Student: The target is an archaeal Roadblock/LAMTOR2 domain-containing protein, with this sequence: MWVTIAQQKLRSLMEDVMIGCGRWIEAIIIVSKDGSPMAYSANIDLEPDYVAAATSSIAGVTSSVLELLDSRGFDGIDIRLKEDRYLLLRSYESHYVVALTKPTPQLRFVNLALDACLSSGNEDV

The starting binder is a nanobody: ELQLVESGGGLVQAGGSLTVSCAASGFISSIDVMGWSRQAPGKERELVAGITSKGKADYADTVKGRFTISRDNAKNTLYLQMNSLKPEDTAMYYCARLGPGGVRENEPGDYWGQGTQVTVSG

This is the structural model for those sequences.
Amino acid sequence: MWVTIAQQKLRSLMEDVMIGCGRWIEAIIIVSKDGSPMAYSANIDLEPDYVAAATSSIAGVTSSVLELLDSRGFDGIDIRLKEDRYLLLRSYESHYVVALTKPTPQLRFVNLALDACLSSGNEDV
Amino acid sequence: ELQLVESGGGLVQAGGSLTVSCAASGFISSIDVMGWSRQAPGKERELVAGITSKGKADYADTVKGRFTISRDNAKNTLYLQMNSLKPEDTAMYYCARLGPGGVRENEPGDYWGQGTQVTVSG
């Protein structure tokens, strides 16, 4: 039951993001910083365990590179992909919210929706 | 139930300015992005501006620099200040809760009002 309650809170966060910007999202996954999948929704087949581990590693390597460059951490990671798609990674408490966009998203509005959900969730969760 | 009532539209000459308002009654959550869309005759609906409950705003490229969105949370009211208006801005303007996704602007789950007509004569 306790695992279900924690996952329900993160599933609700995912649903809120999809209310705000789901029109531009192909897949979304919430991962723990240790690489475990907590919730996901996708229009494509994905392997949640592998995706969670890989995206958590992207965040870790990014932090390591920034440390070597005497830079502070990151607020988020945006990767521009082929076909004008994006992989977006954002921190949320002890987790990452990772979204794969559809081609040619209205990225400014995607970022507004992410900001609305992740900032309010910090206050209400 | 959320209800949105737009007002302030009208006829204005090119280069002029106009502010439209949206009075909301009902619940708007802190995670909602509120905004304005417009639809010109024969065209698809276009998102033009969005704003979060904390006042962070962004705009479509077609209006950026000319339009300003703002919101008064105490009055539950949205505003769109439109400057340097062009005949191409002629449209029905809808206040909206910018809602859950699909690939097109007019998706299920969006809420919008009846709209207010803005006509820009050249």
């Amino acid at each position: 039951m306790w695992v279900t309650i924690a996952q329900q809170k993160l599933r609700s966060l995912m649903e809120d993001v999809m209310i705000g910007c789901g029109r531009w999202i192909e897949a979304i996954i919430i991962v723990s910083k240790d690489g475990s999948p907590m919730a996901y929704s996708a229009n494509i087949d994905l392997e949640p365990d592998y995706v969670a581990a890989a995206t958590s590693s992207i965040a870790g390597v990014t932090s390591s590179v920034l440390e070597l460059l005497d830079s502070r951490g990151f607020d988020g990671i945006d990767i521009r992909l082929k076909e004008d798609r994006y992989l977006l990674l954002r921190s949320y408490e002890s987790h990452y919210v990772v979204a794969l966009t559809k081609p040619t998203p209205q990225l400014r509005f995607v970022n507004l929706a992410l900001d609305a959900c992740l900032s309010s969730g910090n206050e209400d969760v | 139930e959320l209800q949105l009532v737009e007002s302030g539209g009208g006829l204005v000459q090119a280069g002029g300015s106009l502010t439209v308002s949206c009075a909301a009654s009902g619940f708007i959550s802190s995670i909602d992005v509120m905004g304005w869309s417009r639809q010109a005759p024969g065209k698809e609906r276009e998102l033009v501006a969005g704003i979060t409950s904390k006042g962070k705003a962004d705009y479509a490229d077609t209006v950026k620099g000319r339009f300003t969105i703002s919101r008064d949370n105490a009055k539950n009211t949205l505003y769109l200040q439109m400057n340097s208006l062009k005949p191409e801005d002629t449209a029905m303007y809808y206040c909206a809760r910018l809602g859950p996704g699909g690939v097109r602007e007019n998706e299920p789950g969006d809420y919008w009002g009846q709209g207010t007509q803005v006509t820009v004569s050249g």

How does it sit on the target?

Tutor: All structures and binding effects here are computed, and only experiments could confirm them. Numbering runs sequentially along each chain.

The site is mostly helical. In CDR1, Ile31 lies against target Asp16 and Cys117, and Val33 against target Leu112 and Ala113. Framework Leu47 covers target Trp24 and Phe109. CDR2's Lys54, Lys56 and Asp58 form salt bridges with target Glu123, Asp115 and Arg108, respectively, although framework Lys64 brings a like charge near that arginine. CDR3's Glu105 pairs with target Arg23.

Student: With that nanobody as the parent sequence, what about glycine 50 to serine and glycine 99 to arginine?

Tutor: Gly50 grazes target Phe109 and Leu112, and Gly99 grazes target Ile19, Gly20 and Arg23. The variant is predicted to bind worse. It has no reliable pose, but either glycine may occupy a spot with little room for a side chain.

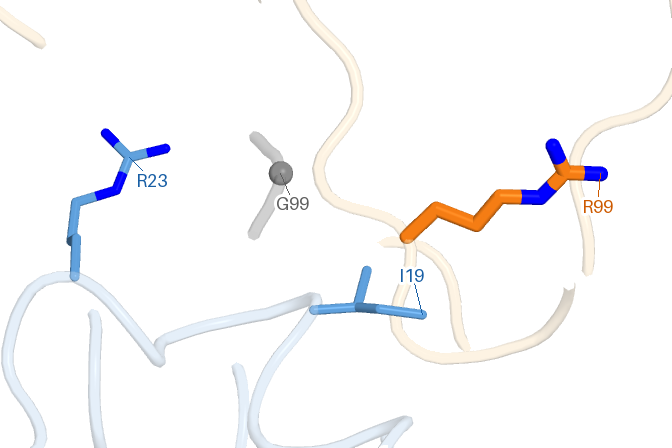
Glycine 99 to arginine, overlaid on the parent pose, with the old residue gray, the new orange, and target Ile19 and Arg23 blue. Dashes in these pictures mark polar contacts in a single prediction; the text follows the consensus of the predictions, so the two can differ.

Student: And aspartate 58 to glutamate with valine 103 to leucine?

Tutor: Asp58 touches target Leu112 besides pairing with Arg108, while Val103 has no lasting contact. Computed binding is about unchanged, so the parent sequence stays. Glu58 rests against target Arg108, Phe109 and Leu112 without the salt bridge, so added packing may offset that loss. Leu103 finds no steady partner.

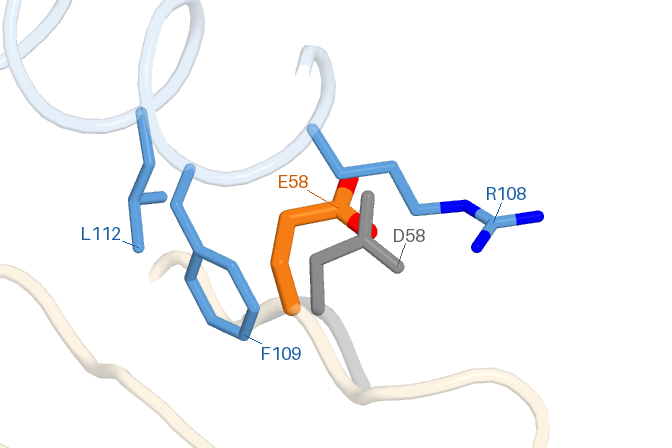
Aspartate 58 to glutamate, beside target Arg108, Phe109 and Leu112.

Student: What about aspartate 58 to tyrosine and proline 100 to phenylalanine?

Tutor: Asp58 holds that salt bridge, and Pro100 brushes target Ile19 and Arg23. The pair is computed to be unfavorable. No dependable pose emerges, so the lost charge and the two bulky rings are only possible causes.

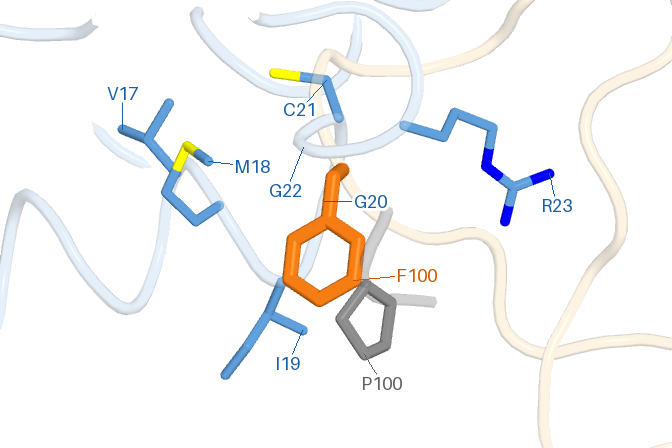
Proline 100 to phenylalanine, overlaid on the parent pose near target Val17 through Arg23.

Student: Glycine 50 to arginine, with glycine 102 to serine?

Tutor: Gly50 is just within reach of target Phe109 and Leu112, whereas Gly102 has no stable contact. Computed binding goes down. The placement is uncertain, but a long cation probably suits neither that hydrophobic patch nor nearby target Arg108.

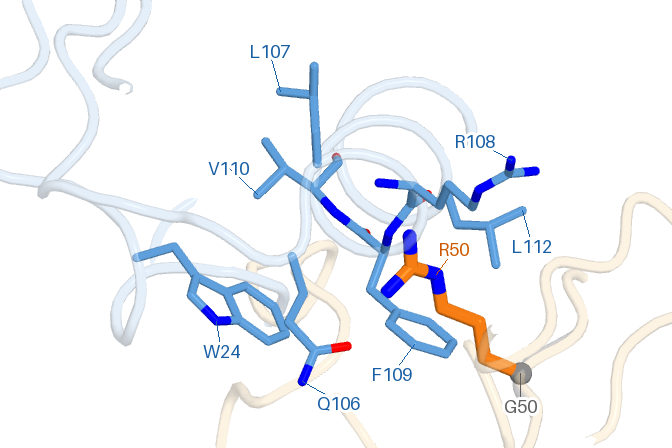
Glycine 50 to arginine, overlaid on the parent pose near target Trp24, Arg108, Phe109 and Leu112.

Student: How about glycine 50 to leucine and proline 100 to arginine?

Tutor: Gly50 borders the same patch, and Pro100 skims target Ile19 and Arg23. These edits are predicted to weaken binding, leaving no trustworthy pose. Polar, charged and hydrophobic replacements at binder position 50 all accompany losses, suggesting limited space, though none is tested alone.

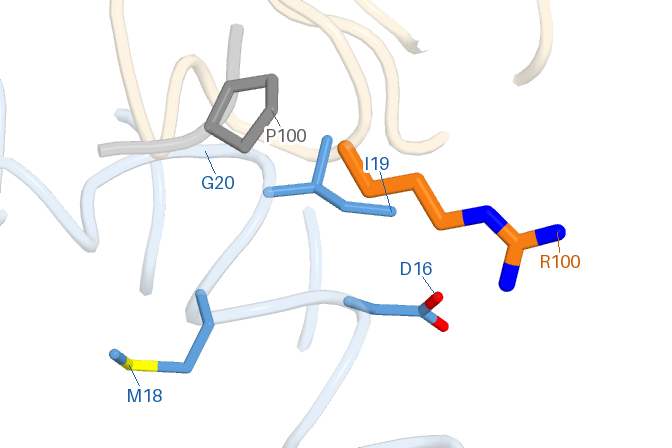
Proline 100 to arginine, overlaid on the parent pose near target Asp16, Met18 and Ile19.

Student: What happens with lysine 56 to phenylalanine and glycine 101 to leucine?

Tutor: Lys56 lies on target Leu112 and pairs with Asp115, while Gly101 lightly meets target Met18, Ile19 and Arg23. The variant is predicted to bind worse. Its contacts are unresolved, but phenylalanine cannot keep the salt bridge, which may contribute.

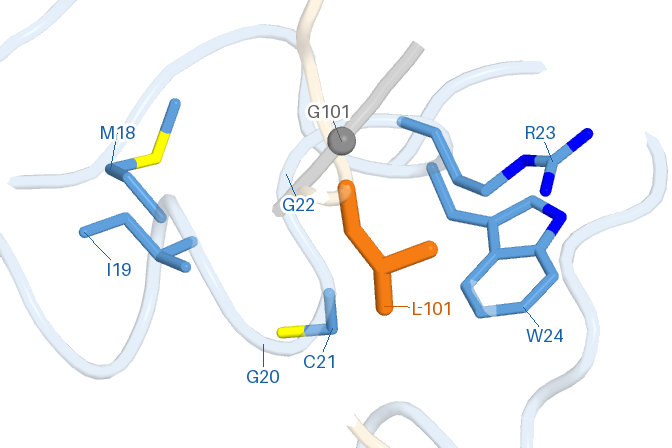
Glycine 101 to leucine, beside target Met18 through Trp24.

Student: And threonine 52 to phenylalanine with proline 100 to methionine?

Tutor: Thr52 grazes target Leu112, Asp115 and Ala116, and Pro100 grazes target Ile19 and Arg23. The combination is computed to be unfavorable. Without a credible pose, crowding by the larger side chains is only an inference.

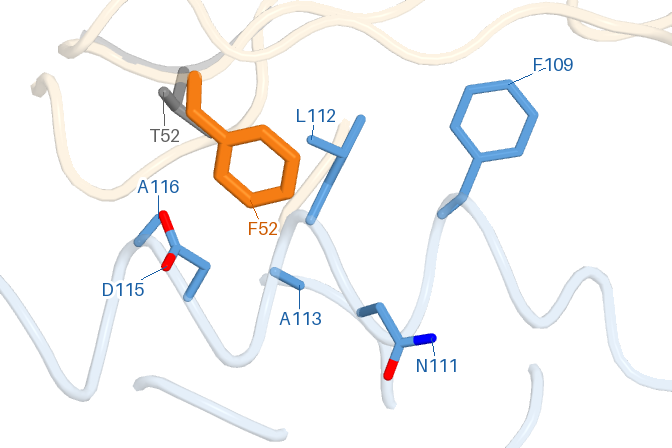
Threonine 52 to phenylalanine, overlaid on the parent pose near target Leu112, Asp115 and Ala116.

Student: Serine 30 to isoleucine and aspartate 58 to leucine?

Tutor: Ser30 has no regular partner, while Asp58 contacts target Arg108 and Leu112. Computed binding goes down, and the pose is unsettled. Leucine roughly resembles aspartate in shape, so losing the charge beside target Arg108 is a plausible cost.

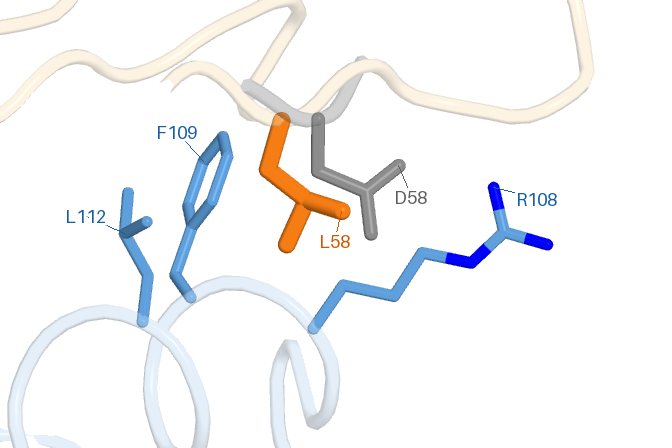
Aspartate 58 to leucine, beside target Arg108, Phe109 and Leu112.

Student: What about leucine 98 to isoleucine and glycine 101 to proline?

Tutor: Both make only faint contacts, Leu98 with target Gly20 and Arg23, and Gly101 with target Met18, Ile19 and Arg23. This variant is predicted to bind far better and becomes the parent sequence.

Ile98 meets target Phe109, and its backbone hydrogen-bonds to target Arg23. Pro101 rests on target Met18 and Gly22. Elsewhere, Gly99 gains a backbone-to-backbone hydrogen bond with target Gly22, Ile31 reaches target Ile19, and Leu47 reaches target Gln106. Proline and beta-branched isoleucine both restrict backbone motion, so together they may hold CDR3 in a fitting shape.

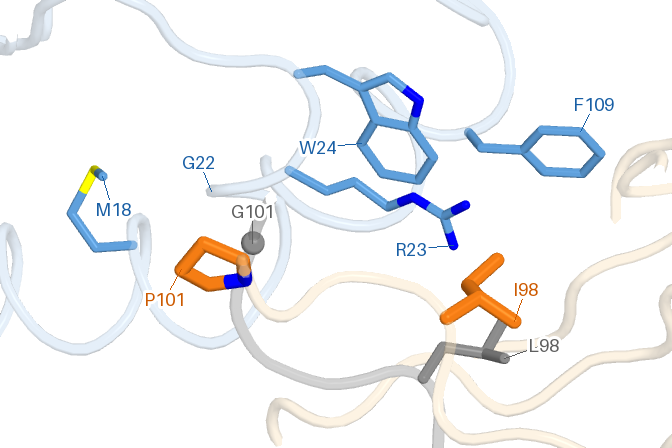
Leucine 98 to isoleucine and glycine 101 to proline, with target Met18, Gly22, Arg23 and Phe109.

Student: And alanine 57 to histidine with proline 101 to tyrosine?

Tutor: Ala57 brushes target Leu112, and Pro101 sits on target Met18 and Gly22. Predicted binding is much the same, and neither edit is kept. His57 and Tyr101 touch those respective partners only lightly. Ile98 loses its hydrogen bond and packing, Gly99 loses its bond to target Gly22, and Lys56 gains packing against target Asp115. The contacts do not explain the even result.

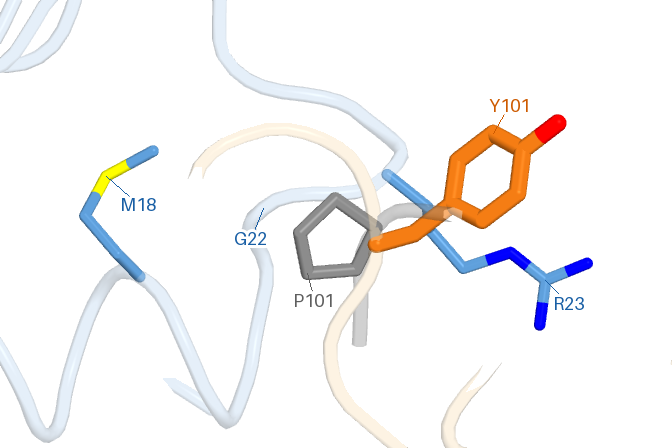
Proline 101 to tyrosine, beside target Met18, Gly22 and Arg23.

Student: Aspartate 58 to alanine and proline 101 to threonine?

Tutor: Asp58 pairs with target Arg108, and Pro101 covers target Met18 and Gly22. Computed binding goes down sharply, with no reliable pose. Since the tyrosine variant tolerates losing Pro101, the missing acid is a likely factor, though threonine may also matter.

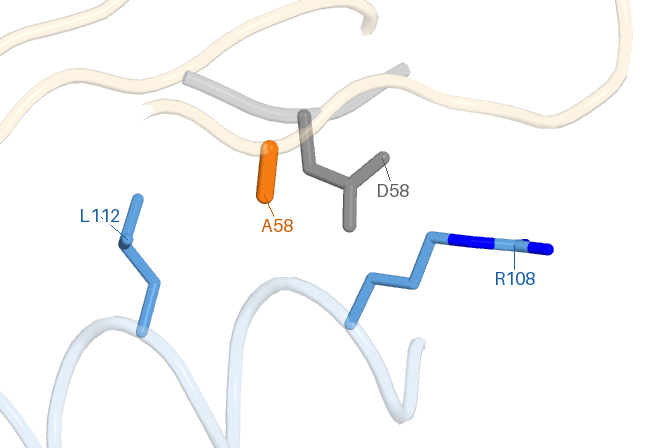
Aspartate 58 to alanine, beside target Arg108 and Leu112.

Student: How about serine 30 to arginine and arginine 104 to aspartate?

Tutor: Ser30 now skims target Ala116 and Ser120, and Arg104 has no persistent contact. The edits are predicted to strengthen binding, and both enter the parent sequence.

Asp104 forms a salt bridge with target Arg23, which binder Val103 now also leans on. Arg30 just reaches target Glu123. Meanwhile Ile31 loses target Cys117, and Val33 loses target Leu112. Both new charges complement their surroundings, which probably explains the gain, though their shares cannot be separated.

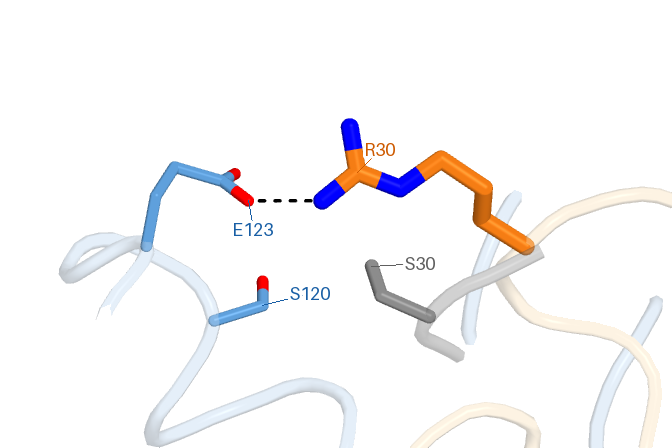
Serine 30 to arginine, near target Ser120 and Glu123.

Student: What about isoleucine 31 to valine and glycine 99 to asparagine?

Tutor: Ile31 lies against target Asp16 and Ile19, and Gly99 bonds backbone to backbone with target Gly22 and Arg23. The variant is predicted to bind far worse.

Asn99 instead hydrogen-bonds to the backbone of target Gly20 and presses on that residue and target Trp24. Val31 contacts target Asp16 and Cys117. Despite added contacts from binder Val33, Thr52 and Lys54, Pro101 loses target Gly22 and Val103 loses target Arg23. A side chain at position 99 probably displaces CDR3, consistent with the earlier arginine variant.

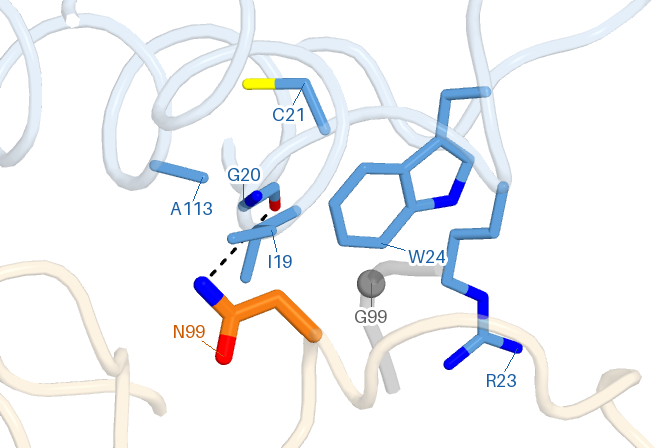
Glycine 99 to asparagine, among target Gly20, Arg23 and Trp24.

Student: Aspartate 58 to leucine with isoleucine 98 to leucine?

Tutor: Asp58 pairs with target Arg108, Ile98's backbone bonds to target Arg23, and both touch target Phe109. This is computed to be strongly unfavorable. The pose is uncertain, but removing the acid while possibly reshaping CDR3 could disturb two anchors.

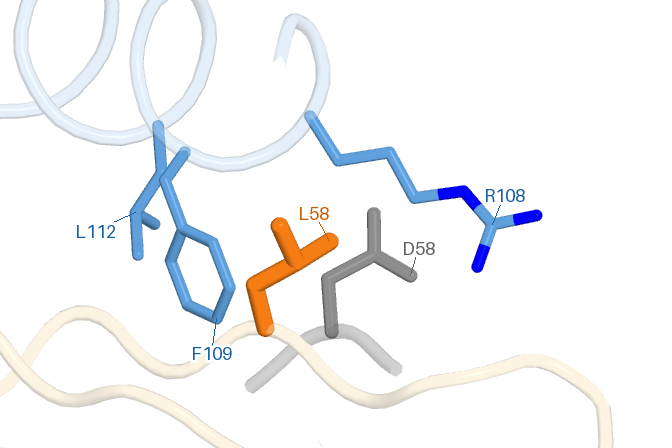
Aspartate 58 to leucine, near target Arg108, Phe109 and Leu112.

Student: And isoleucine 31 to valine with isoleucine 98 to threonine?

Tutor: Ile31 contacts target Asp16 and Ile19, and Ile98 contacts target Arg23 and Phe109. Computed binding goes up, making this the parent sequence.

Val31 keeps both partners and adds target Cys117. Thr98 retains the backbone bond but gives up target Phe109. Lys54 gains packing against target Glu123, while Leu47 loses its packing against target Gln106. Beta-branching may matter more than hydrophobicity at position 98. Valine's presence here also points to Asn99 as the earlier problem.

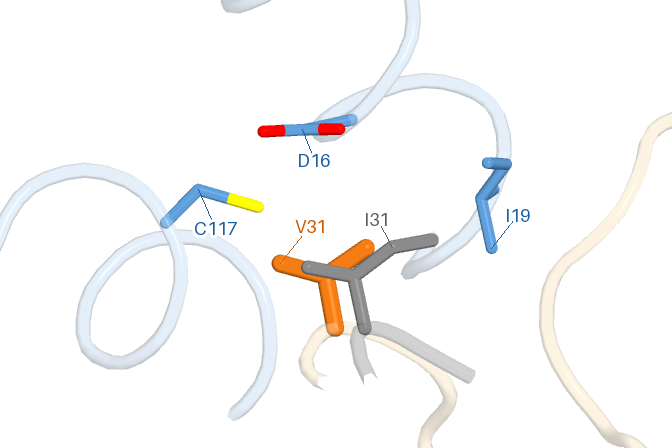
Isoleucine 31 to valine, beside target Asp16, Ile19 and Cys117.

Student: Threonine 98 to isoleucine and proline 100 to alanine?

Tutor: Thr98 bonds to target Arg23, and Pro100 skims target Met18, Ile19, Gly22 and Arg23. Computed binding holds about level, so the parent sequence stays. Ile98 keeps the bond and regains target Phe109, while Ala100 grazes target Ile19 and Arg23. Leu47 trades a backbone bond to target Gln106 for packing, and Tyr59's backbone bonds to target Arg108. Position 98 seems to accept either branched residue, and position 100 a small one.

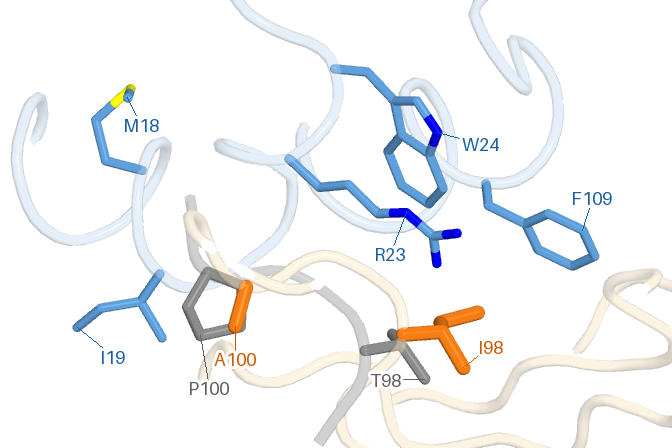
Threonine 98 to isoleucine and proline 100 to alanine, with target Ile19, Arg23 and Phe109.

Student: What about arginine 30 to phenylalanine and lysine 54 to arginine?

Tutor: Both old residues lie against target Glu123, with Lys54 forming a salt bridge. The edits are predicted to weaken binding. Phe30 has no steady contact, and Arg54 only brushes target Glu123 and Val125. A looser hold on that glutamate is the likely cost, even though position 54 stays positive.

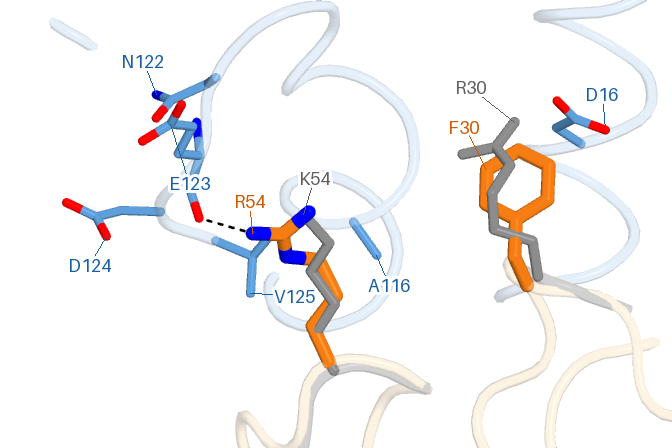
Lysine 54 to arginine and arginine 30 to phenylalanine, near target Asp16, Glu123 and Val125.

Student: And threonine 52 to phenylalanine with alanine 57 to phenylalanine?

Tutor: Thr52 now nestles against target Leu112 and Ala116, and Ala57 grazes that leucine. The variant is predicted to bind far worse and has no dependable pose. Both variants containing Phe52 lose ground, suggesting too little room for a ring against this helix.

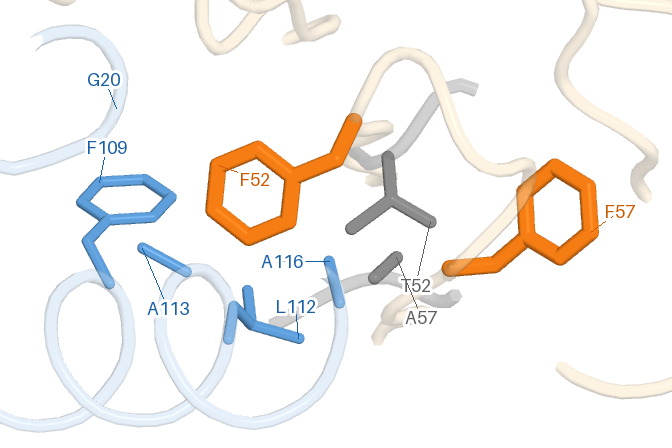
Threonine 52 to phenylalanine and alanine 57 to phenylalanine, near target Phe109, Leu112 and Ala116.

Student: Which design is best overall?

Tutor: It carries serine 30 to arginine, isoleucine 31 to valine, leucine 98 to threonine, glycine 101 to proline and arginine 104 to aspartate, and is predicted to bind far better than the start. Its sequence is: ELQLVESGGGLVQAGGSLTVSCAASGFISRVDVMGWSRQAPGKERELVAGITSKGKADYADTVKGRFTISRDNAKNTLYLQMNSLKPEDTAMYYCARTGPPGVDENEPGDYWGQGTQVTVSG

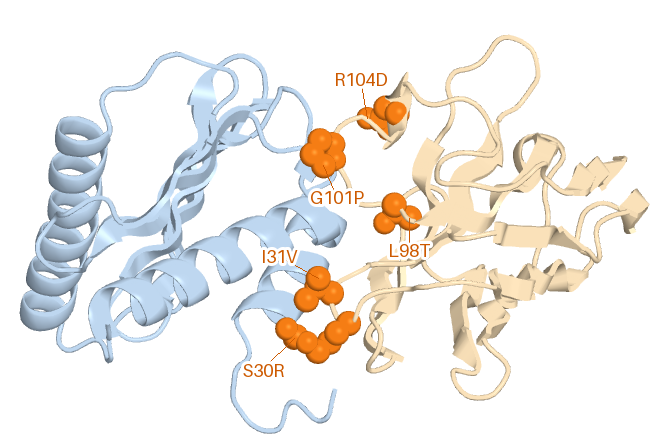
The final complex, with the target pale blue, the binder pale orange, and side chains that differ from the start as orange spheres.

Student: So what does this target want from a binder?

Tutor: The predictions favor a CDR3 whose backbone hydrogen-bonds to target Gly22 and Arg23, with threonine or isoleucine at 98, glycine at 99 and proline at 101, although a tyrosine variant there does about as well. They favor complementary charges: Asp104 for target Arg23, Lys54 and Arg30 for target Glu123, Lys56 for target Asp115, and an acid at 58, joined by framework Asp61, for target Arg108. Binder Val31, Val33, Leu47 and Thr52 supply compact packing against the helices.

They disfavor replacing binder Gly50 or Gly99, adding bulk at 52 or 100, and removing the acid at 58. Because the edits all come in pairs, each single-position preference remains an inference.